Mutations in an antibody Fv directed at a bacterial KaiB domain protein

The target was a KaiB domain protein from bacteria. Its binding site combined a helical face with neighbouring strands and loops, presenting hydrophobic side chains alongside polar, acidic and basic ones. All structures and binding outcomes described here were computed, not measured.

Target sequence: MSNYLLRLYITGNSLNSQRAIANLLKLCREELNNKYQVEIIDVLEEPARAEREKILVTPTLIKQLPPPLQRIIGDLSNRENVICGLDLIDQ

Starting Fv: VH: QVQLVQSGAEVKKPGASVKVSCKASGYTFANGIINWVRQAPGQGLEWMGNIGGRDGETNYNEKFKNRVTMTRDTSTSTVYMELSSLRSEDTAVYYCAREHLLSLGYWGQGTLVTVSS VL: DIVMTQSPDSLAVSLGERATINCKSSQSILDDDDLELFLTWYQQKPGQPPKLLIYWASIRASGVPDRFSGSGSGTDFTLTISSLQAEDVAVYYCQNNNGGTGTFGGGTKVEIK

Predicted complex (target, then binder):
């Protein structure tokens, strides 16, 4: 079974950032069980990394694994858009 | 790299005050929140309060509210914690820690304050 | 005020075996719709400041080995070390970070059996 590798890019500890993190973790817990890894990248702390990944707006969620690489912009509040947009296993 | 460097150890008598400094570097000071946490010998961690770098807004643990004052100096990127009316049970290591993503990711080295009667 | 209760107070585990530390809050951390009550785990080795280990209940901090994992929700949280190493001898603290206040658990000392 492949684990999901999910990277969430945020800007600082804004309310929008907190909402995105919470929504991501809830989705992962409820839809992916323990088959996931989450990494949170604050663009204020790692700007070169955000530039390399071409992060133009935050929050941005990237599904790095399994292929293909896909991304969703926003606070991830619409669960169905996230599931469909990233081709998650329960879709 | 985020770093927090604290002032040196202090020895105080009961009834005195102590002011501990915490110099921050490696991040935009105005965007950071500094927490103060103390640890008495052989004991656990105790949260004392925090202070915002930009506005100096403070939140204090009710236990310390009447004895603690936290301030900051944006020109030197330094936070201060002053504890007054010291008692022997205030003997502890005092840590500053930077809050990021609702957790304390970066800690100072600690400052031992000894209150001896 | 939220009370954080850790168990056990101390734990002896053989090298390579699983260590499990529990933290219980007096109020649900995830019941807050404004996202103010989240659980953090810290590791503290003798003579050192605490080190962030797990935040938001389950996210490993940068540089933390995969053998460390956090789980749980509501009032019951668990830190697991899947295969204890010598360098994992430490005291572990949970913290509820409720938007401007923070309450630590009493700590759990992990030793090698």
């Amino acid at each position: 079974m492949s684990n999901y590798l999910l990277r969430l890019y945020i800007t600082g500890n804004s309310l929008n950032s907190q909402r995105a993190i919470a929504n991501l973790l809830k989705l992962c817990r409820e839809e992916l069980n323990n088959k996931y890894q989450v990494e949170i990248i604050d663009v204020l702390e790692e700007p070169a990394r955000a530039e390399r990944e071409k992060i133009l707006v935050t929050p941005t969620l990237i599904k790095q694994l399994p292929p293909p690489l896909q991304r969703i912009i926003g606070d991830l509040s619409n669960r169905e858009n996230v599931i469909c947009g990233l081709d998650l296993i329960d879709q | 790299q985020v770093q927090l460097v604290q002032s040196g150890a202090e020895v105080k008598k009961p009834g005195a005050s102590v002011k501990v400094s915490c110099k921050a570097s490696g991040y935009t000071f105005a965007n950071g929140i500094i927490n103060w946490v103390r640890q008495a010998p052989g004991q656990g961690l105790e949260w004392m309060g925090n202070i915002g770098g930009r506005d100096g807004e403070t939140n204090y643990n009710e236990k310390f509210k009447n004895r603690v004052t936290m301030t900051r100096d944006t020109s030197t990127s330094t936070v201060y914690m002053e504890l007054s009316s010291l008692r022997s049970e205030d003997t502890a290591v005092y840590y500053c820690a930077r809050e990021h993503l609702l957790s304390l990711g970066y800690w100072g080295q600690g400052t031992l304050v000894t209150v001896s009667s | 005020d939220i009370v954080m209760t850790q168990s056990p107070d101390s734990l002896a585990v053989s090298l390579g075996e699983r260590a499990t530390i529990n933290c219980k809050s007096s109020q649900s951390i995830l019941d807050d719709d404004d996202l103010e009550l989240f659980l953090t785990w810290y590791q503290q080795k003798p003579g050192q400041p605490p080190k962030l280990l797990i935040y938001w209940a389950s996210i490993r901090a940068s540089g933390v080995p995969d053998r460390f994992s956090g789980s749980g929700s509501g009032t019951d949280f668990t830190l697991t070390i899947s295969s204890l190493q010598a360098e994992d001898v430490a005291v572990y603290y949970c913290q509820n970070n409720n938007g401007g206040t923070g309450t630590f658990g009493g700590g759990t000392k992990v030793e090698i059996k």

Binder residues are marked HC (heavy chain) or LC (light chain) and numbered sequentially along each chain; unmarked residues belong to the target. In the starting model, HC R98 formed a salt bridge with E45, HC H100 hydrogen-bonded to D42, and HC L101 rested against I10. LC L35 met A22, LC W56 covered Q18, I21 and L25, and LC I59 lay against L25 and I40. Each variant was made from, and compared with, the best design so far, called the template.

HC R98→S, in CDR-H3, scored far below the template. The arginine had paired with E45, and with serine the Fv could not be placed reliably on the target. A short, neutral side chain probably could not replace that charged anchor.

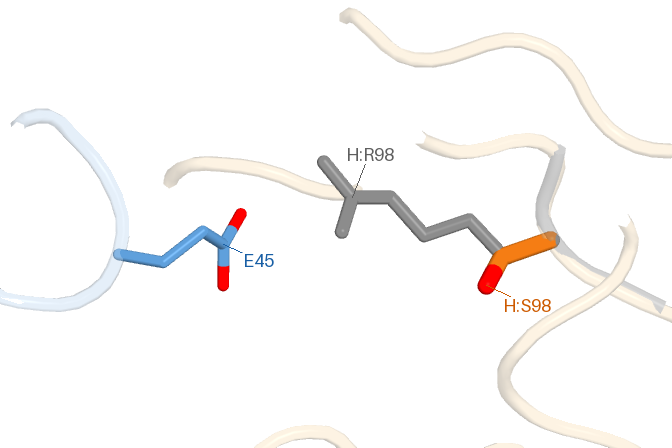
HC R98→S is shown near target E45, with the variant laid onto the earlier pose, the old side chain gray, the new one orange and the target blue. Here and below, any dashes link polar atoms that lie close in one sampled model; the text counts only contacts that most of the models share.

LC Y55→R, in the framework, was predicted to be harmless but no help, and was not kept. The tyrosine had only grazed I40, and the arginine found no lasting partner. LC W56 exchanged its contact with Q18 for one with I40, which LC I59 lost.

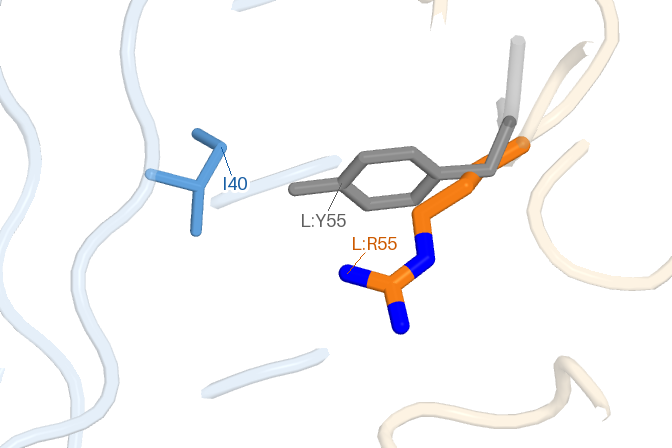
LC Y55→R is shown beside target I40.

HC L101→F, in CDR-H3, was predicted to impair binding severely. Leucine had fitted against I10, whereas the variant had no dependable binding position. Both side chains are hydrophobic, so the bulk or shape of the ring was the likely problem.

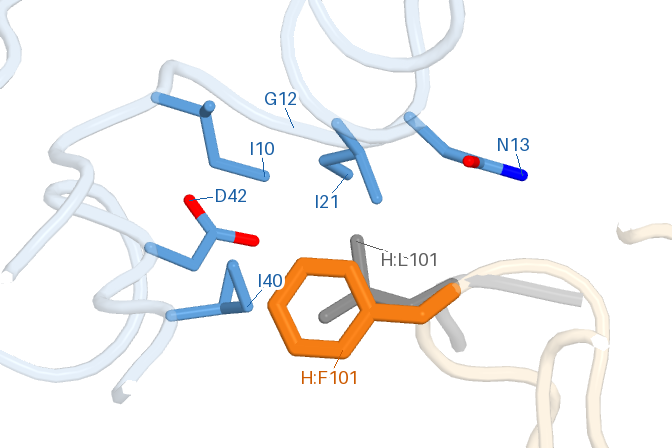
HC L101→F is shown among target I10, N13, I21, I40 and D42.

HC L102→R, also in CDR-H3, scored above the template and was carried forward. Both residues made only glancing contact with N13 and Q18, so the contacts did not explain the gain. Arginine may simply have suited these polar amide neighbours better than leucine.

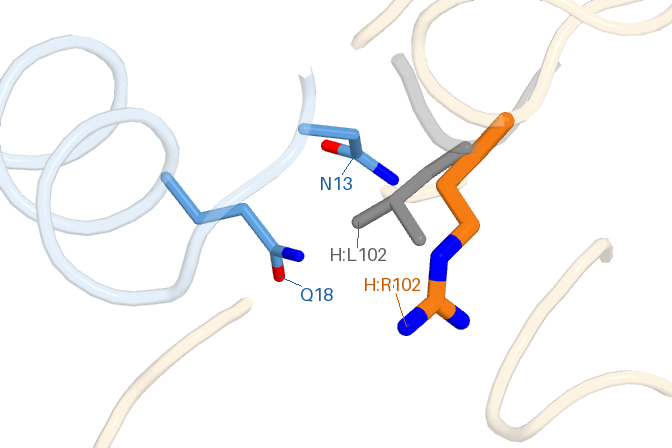
HC L102→R is shown with target N13 and Q18.

LC D33→S in CDR-L1, together with LC Y55→L, was predicted to be harmful. The aspartate had brushed R19 and the tyrosine I40, and neither replacement held a contact. Weaker charge attraction to R19 may have contributed, but the two effects could not be separated.

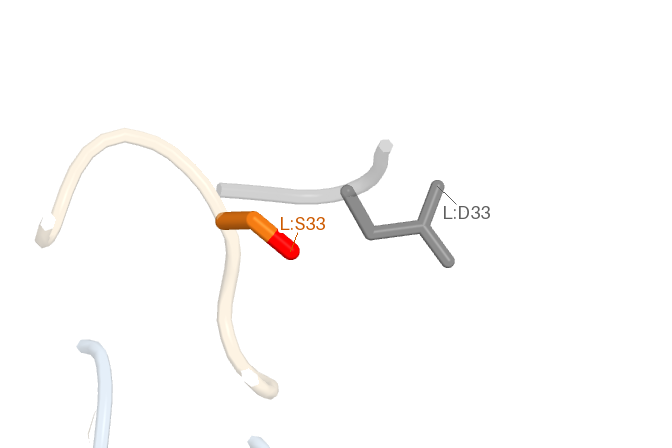
LC D33→S is shown with the old binder laid onto the new pose and no target residue close enough to draw.

HC R98→Y scored far below the template. Tyrosine still reached E45, but through a hydrogen bond instead of a salt bridge. Taken with the serine result, this suggested that the position needed positive charge as well as reach.

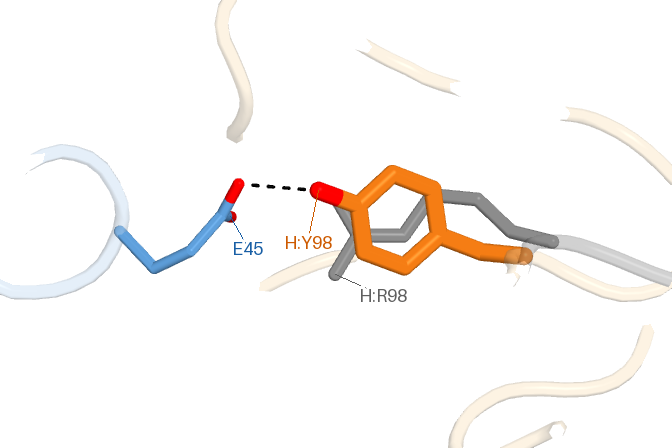
HC R98→Y is shown beside target E45.

HC G32→A in CDR-H1 and LC D34→L in CDR-L1 were together predicted to improve binding, and both entered the template. HC position 32 had no stable target contact before or after. LC D34 had also lacked one, but the leucine settled against Q18, R19 and A22, where it could cover the alanine and the aliphatic parts of the longer side chains. Elsewhere, HC H100 gained contact with N13, HC L101 formed a backbone hydrogen bond with N13, and LC E36 met A22. The added packing on the helix was a plausible explanation, although neither mutation was tested alone.

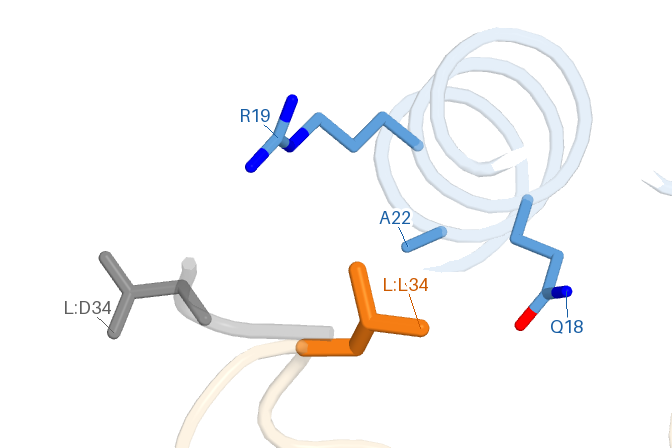
LC D34→L is shown with target Q18, R19 and A22.

A variant combining HC Y106→V, LC E36→M, LC Y55→W and LC W56→F was predicted to be very harmful. In CDR-L1, LC E36 had lain against A22 and L25 and formed a salt bridge with R29; methionine touched I21 and A22 but offered no charge. In CDR-L2, LC W56 had covered Q18, I21 and A22, while the smaller phenylalanine met I21, L25 and I40. HC V106 lost the tyrosine's faint contact with E45, and LC W55 remained marginal to I40. HC H100 also lost contact with N13, LC L34 with R19, and HC R102 gave up a hydrogen bond it had made to Q18 in the template. The new hydrophobic contacts apparently did not offset the polar losses.

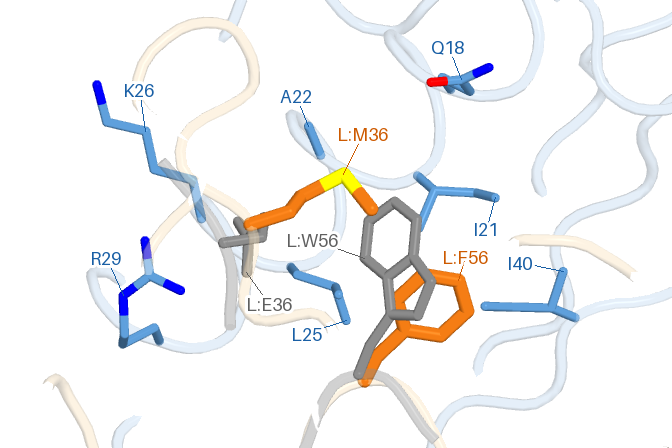
LC W56→F and LC E36→M are shown with target Q18, I21, A22, L25, R29 and I40.

HC L101→P with the reversion HC R102→L scored far below the template. No reliable complex emerged. HC L101 had nestled among I10, N13 and I21, with its backbone hydrogen bond to N13, and HC R102 had bonded to Q18. Proline restricts the backbone and lacks an amide hydrogen, and a leucine side chain cannot hydrogen-bond, so either mutation could have weakened the loop's hold.

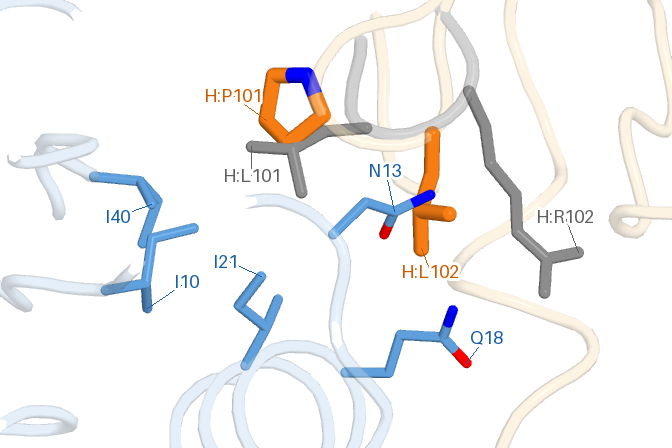
HC L101→P and HC R102→L are shown with target I10, N13, Q18, I21 and I40.

The combination of HC R98→F, HC Y106→D, LC E36→Q and LC Y55→H was predicted to impair binding greatly. It left the Fv's placement uncertain. The charges that had paired with E45 and R29 were both removed, and the aspartate put a negative charge where HC Y106 had skirted E45. LC Y55 had been only peripheral to I40. Poorer charge matching was a likely cause, though no single mutation could be blamed.

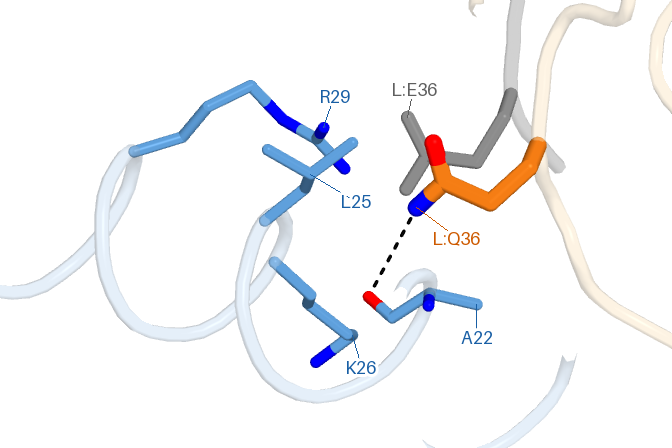
LC E36→Q is shown with target A22, L25, K26 and R29.

LC N97→A, in CDR-L3, scored about level with the template and was not adopted. Neither residue engaged the target steadily, and the loss of contact between HC H100 and N13 carried no evident cost.

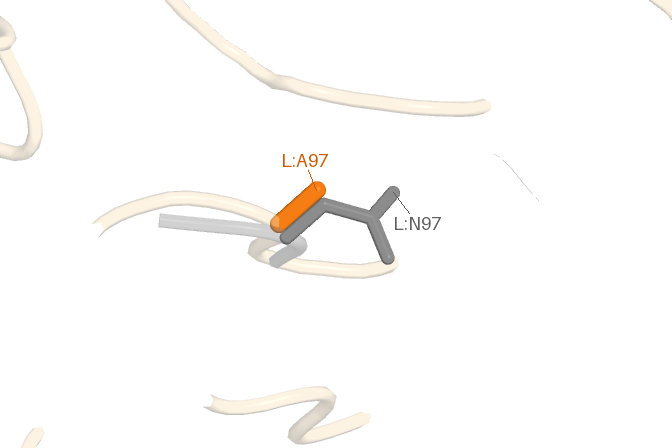
LC N97→A is shown with no target residue near enough to draw.

HC G52→D, HC G53→P, LC L35→E and LC I59→L were jointly predicted to be helpful, and all were carried forward. In CDR-L2, LC L59 kept the isoleucine's contacts with L25 and I40 and also reached V38, covering more of the hydrophobic patch between helix and strand. LC L35 had lightly touched R29, and the glutamate grazed both K26 and R29, possibly adding charge attraction. The two CDR-H2 positions had no steady contacts before or after, so any effect there was probably indirect. The individual contributions remained unresolved.

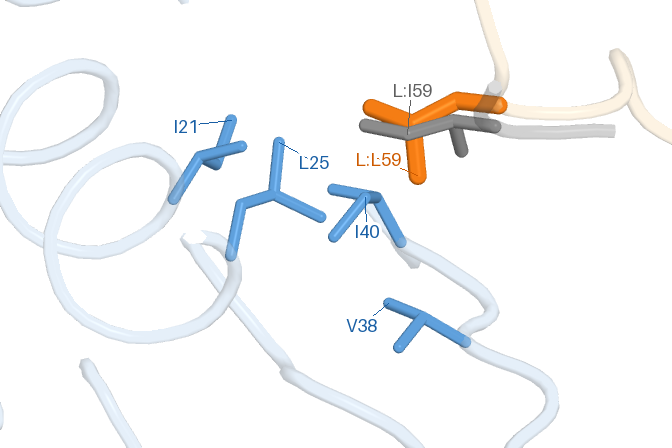
LC I59→L is shown with target I21, L25, V38 and I40.

With LC Y55→F and LC L59→F, the Fv scored far below the template. LC F55 sat more firmly against I40 than the tyrosine had, and LC F59 added I21 to the leucine's contacts with L25, V38 and I40. These gains did not explain the result; crowding by the larger ring or loss of the tyrosine hydroxyl may have mattered.

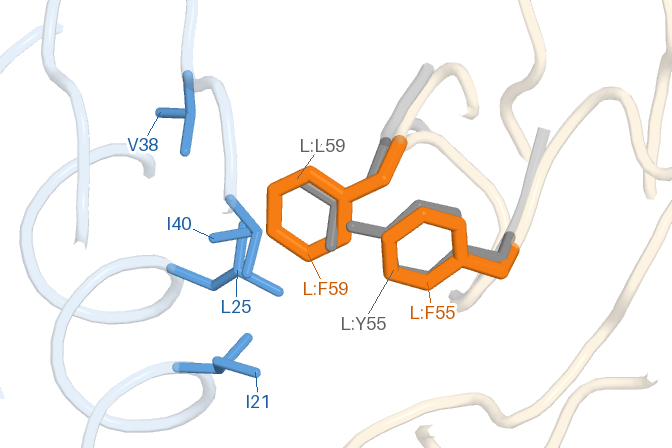
LC L59→F and LC Y55→F are shown with target I21, L25, V38 and I40.

HC L101→I, LC D33→Y, LC L34→D and LC L59→P were together predicted to be highly harmful. The variant had no convincing bound arrangement. It replaced the leucines facing I10, N13 and I21 (HC L101), the helix around A22 (LC L34) and the patch around V38 (LC L59), as well as an aspartate at the fringe of L15 and R19. Altered branching, a charge at a packing position and a rigid proline could each have disturbed the fit.

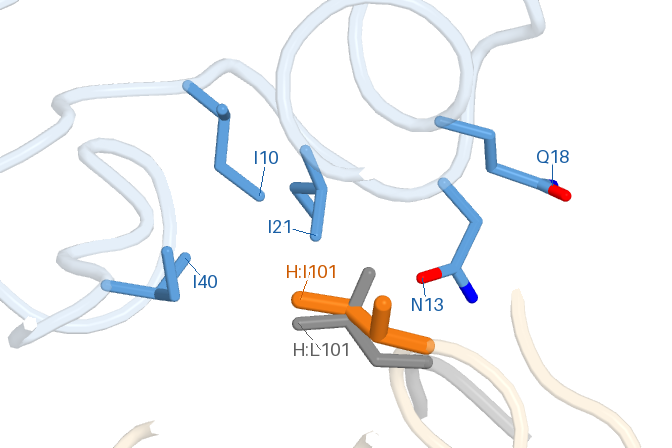
HC L101→I is shown among target I10, N13, Q18, I21 and I40.

A variant carrying HC R98→Q, HC R102→K, LC E35→G and LC L59→I scored below the template. Glutamine lost the salt bridge to E45, and lysine merely brushed Q18, where arginine had hydrogen-bonded. Glycine lost the slight contact with K26, and isoleucine no longer reached V38. HC Y106 gained packing against E45, apparently too little to make up for these losses.

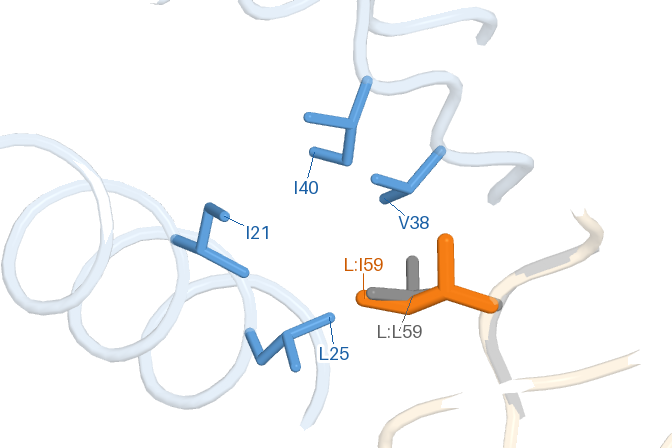
LC L59→I is shown with target I21, L25, V38 and I40.

The best design carried HC G32→A, HC G52→D, HC G53→P, HC L102→R, LC D34→L, LC L35→E and LC I59→L. It scored far above the starting Fv, and its interface was predicted with confidence.

Final Fv: VH: QVQLVQSGAEVKKPGASVKVSCKASGYTFANAIINWVRQAPGQGLEWMGNIDPRDGETNYNEKFKNRVTMTRDTSTSTVYMELSSLRSEDTAVYYCAREHLRSLGYWGQGTLVTVSS VL: DIVMTQSPDSLAVSLGERATINCKSSQSILDDDLEELFLTWYQQKPGQPPKLLIYWASLRASGVPDRFSGSGSGTDFTLTISSLQAEDVAVYYCQNNNGGTGTFGGGTKVEIK

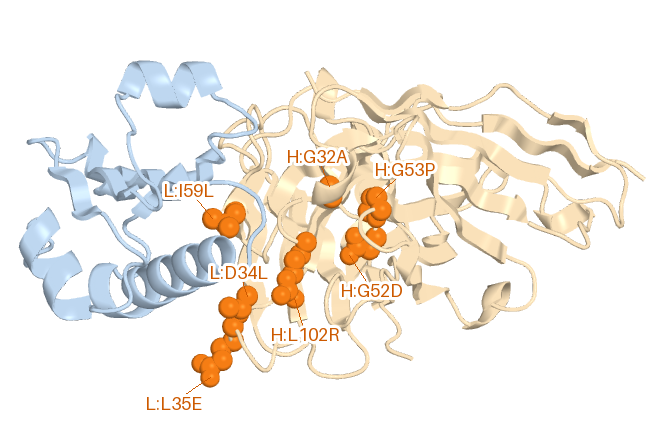
The final complex is shown with the target pale blue, the binder pale orange and the side chains that differ from the start as orange spheres.

The predictions favored an interface carried by CDR-H3, CDR-L1 and CDR-L2. Its polar contacts came from arginine at HC 98 opposite E45, histidine at HC 100 (never varied) opposite D42, arginine at HC 102 beside Q18, and glutamate at LC 36 opposite R29. Its hydrophobic contacts came from leucines at HC 101, LC 34 and LC 59 and tryptophan at LC 56. Single mutations supported the choices at HC 98, 101 and 102, whereas the LC preferences rested on combined changes. The predictions disfavored removing the salt-bridging charges and replacing the leucines at HC 101 or LC 59 with phenylalanine, proline or isoleucine. Matching charge and side-chain shape appeared to matter more than simply adding contacts.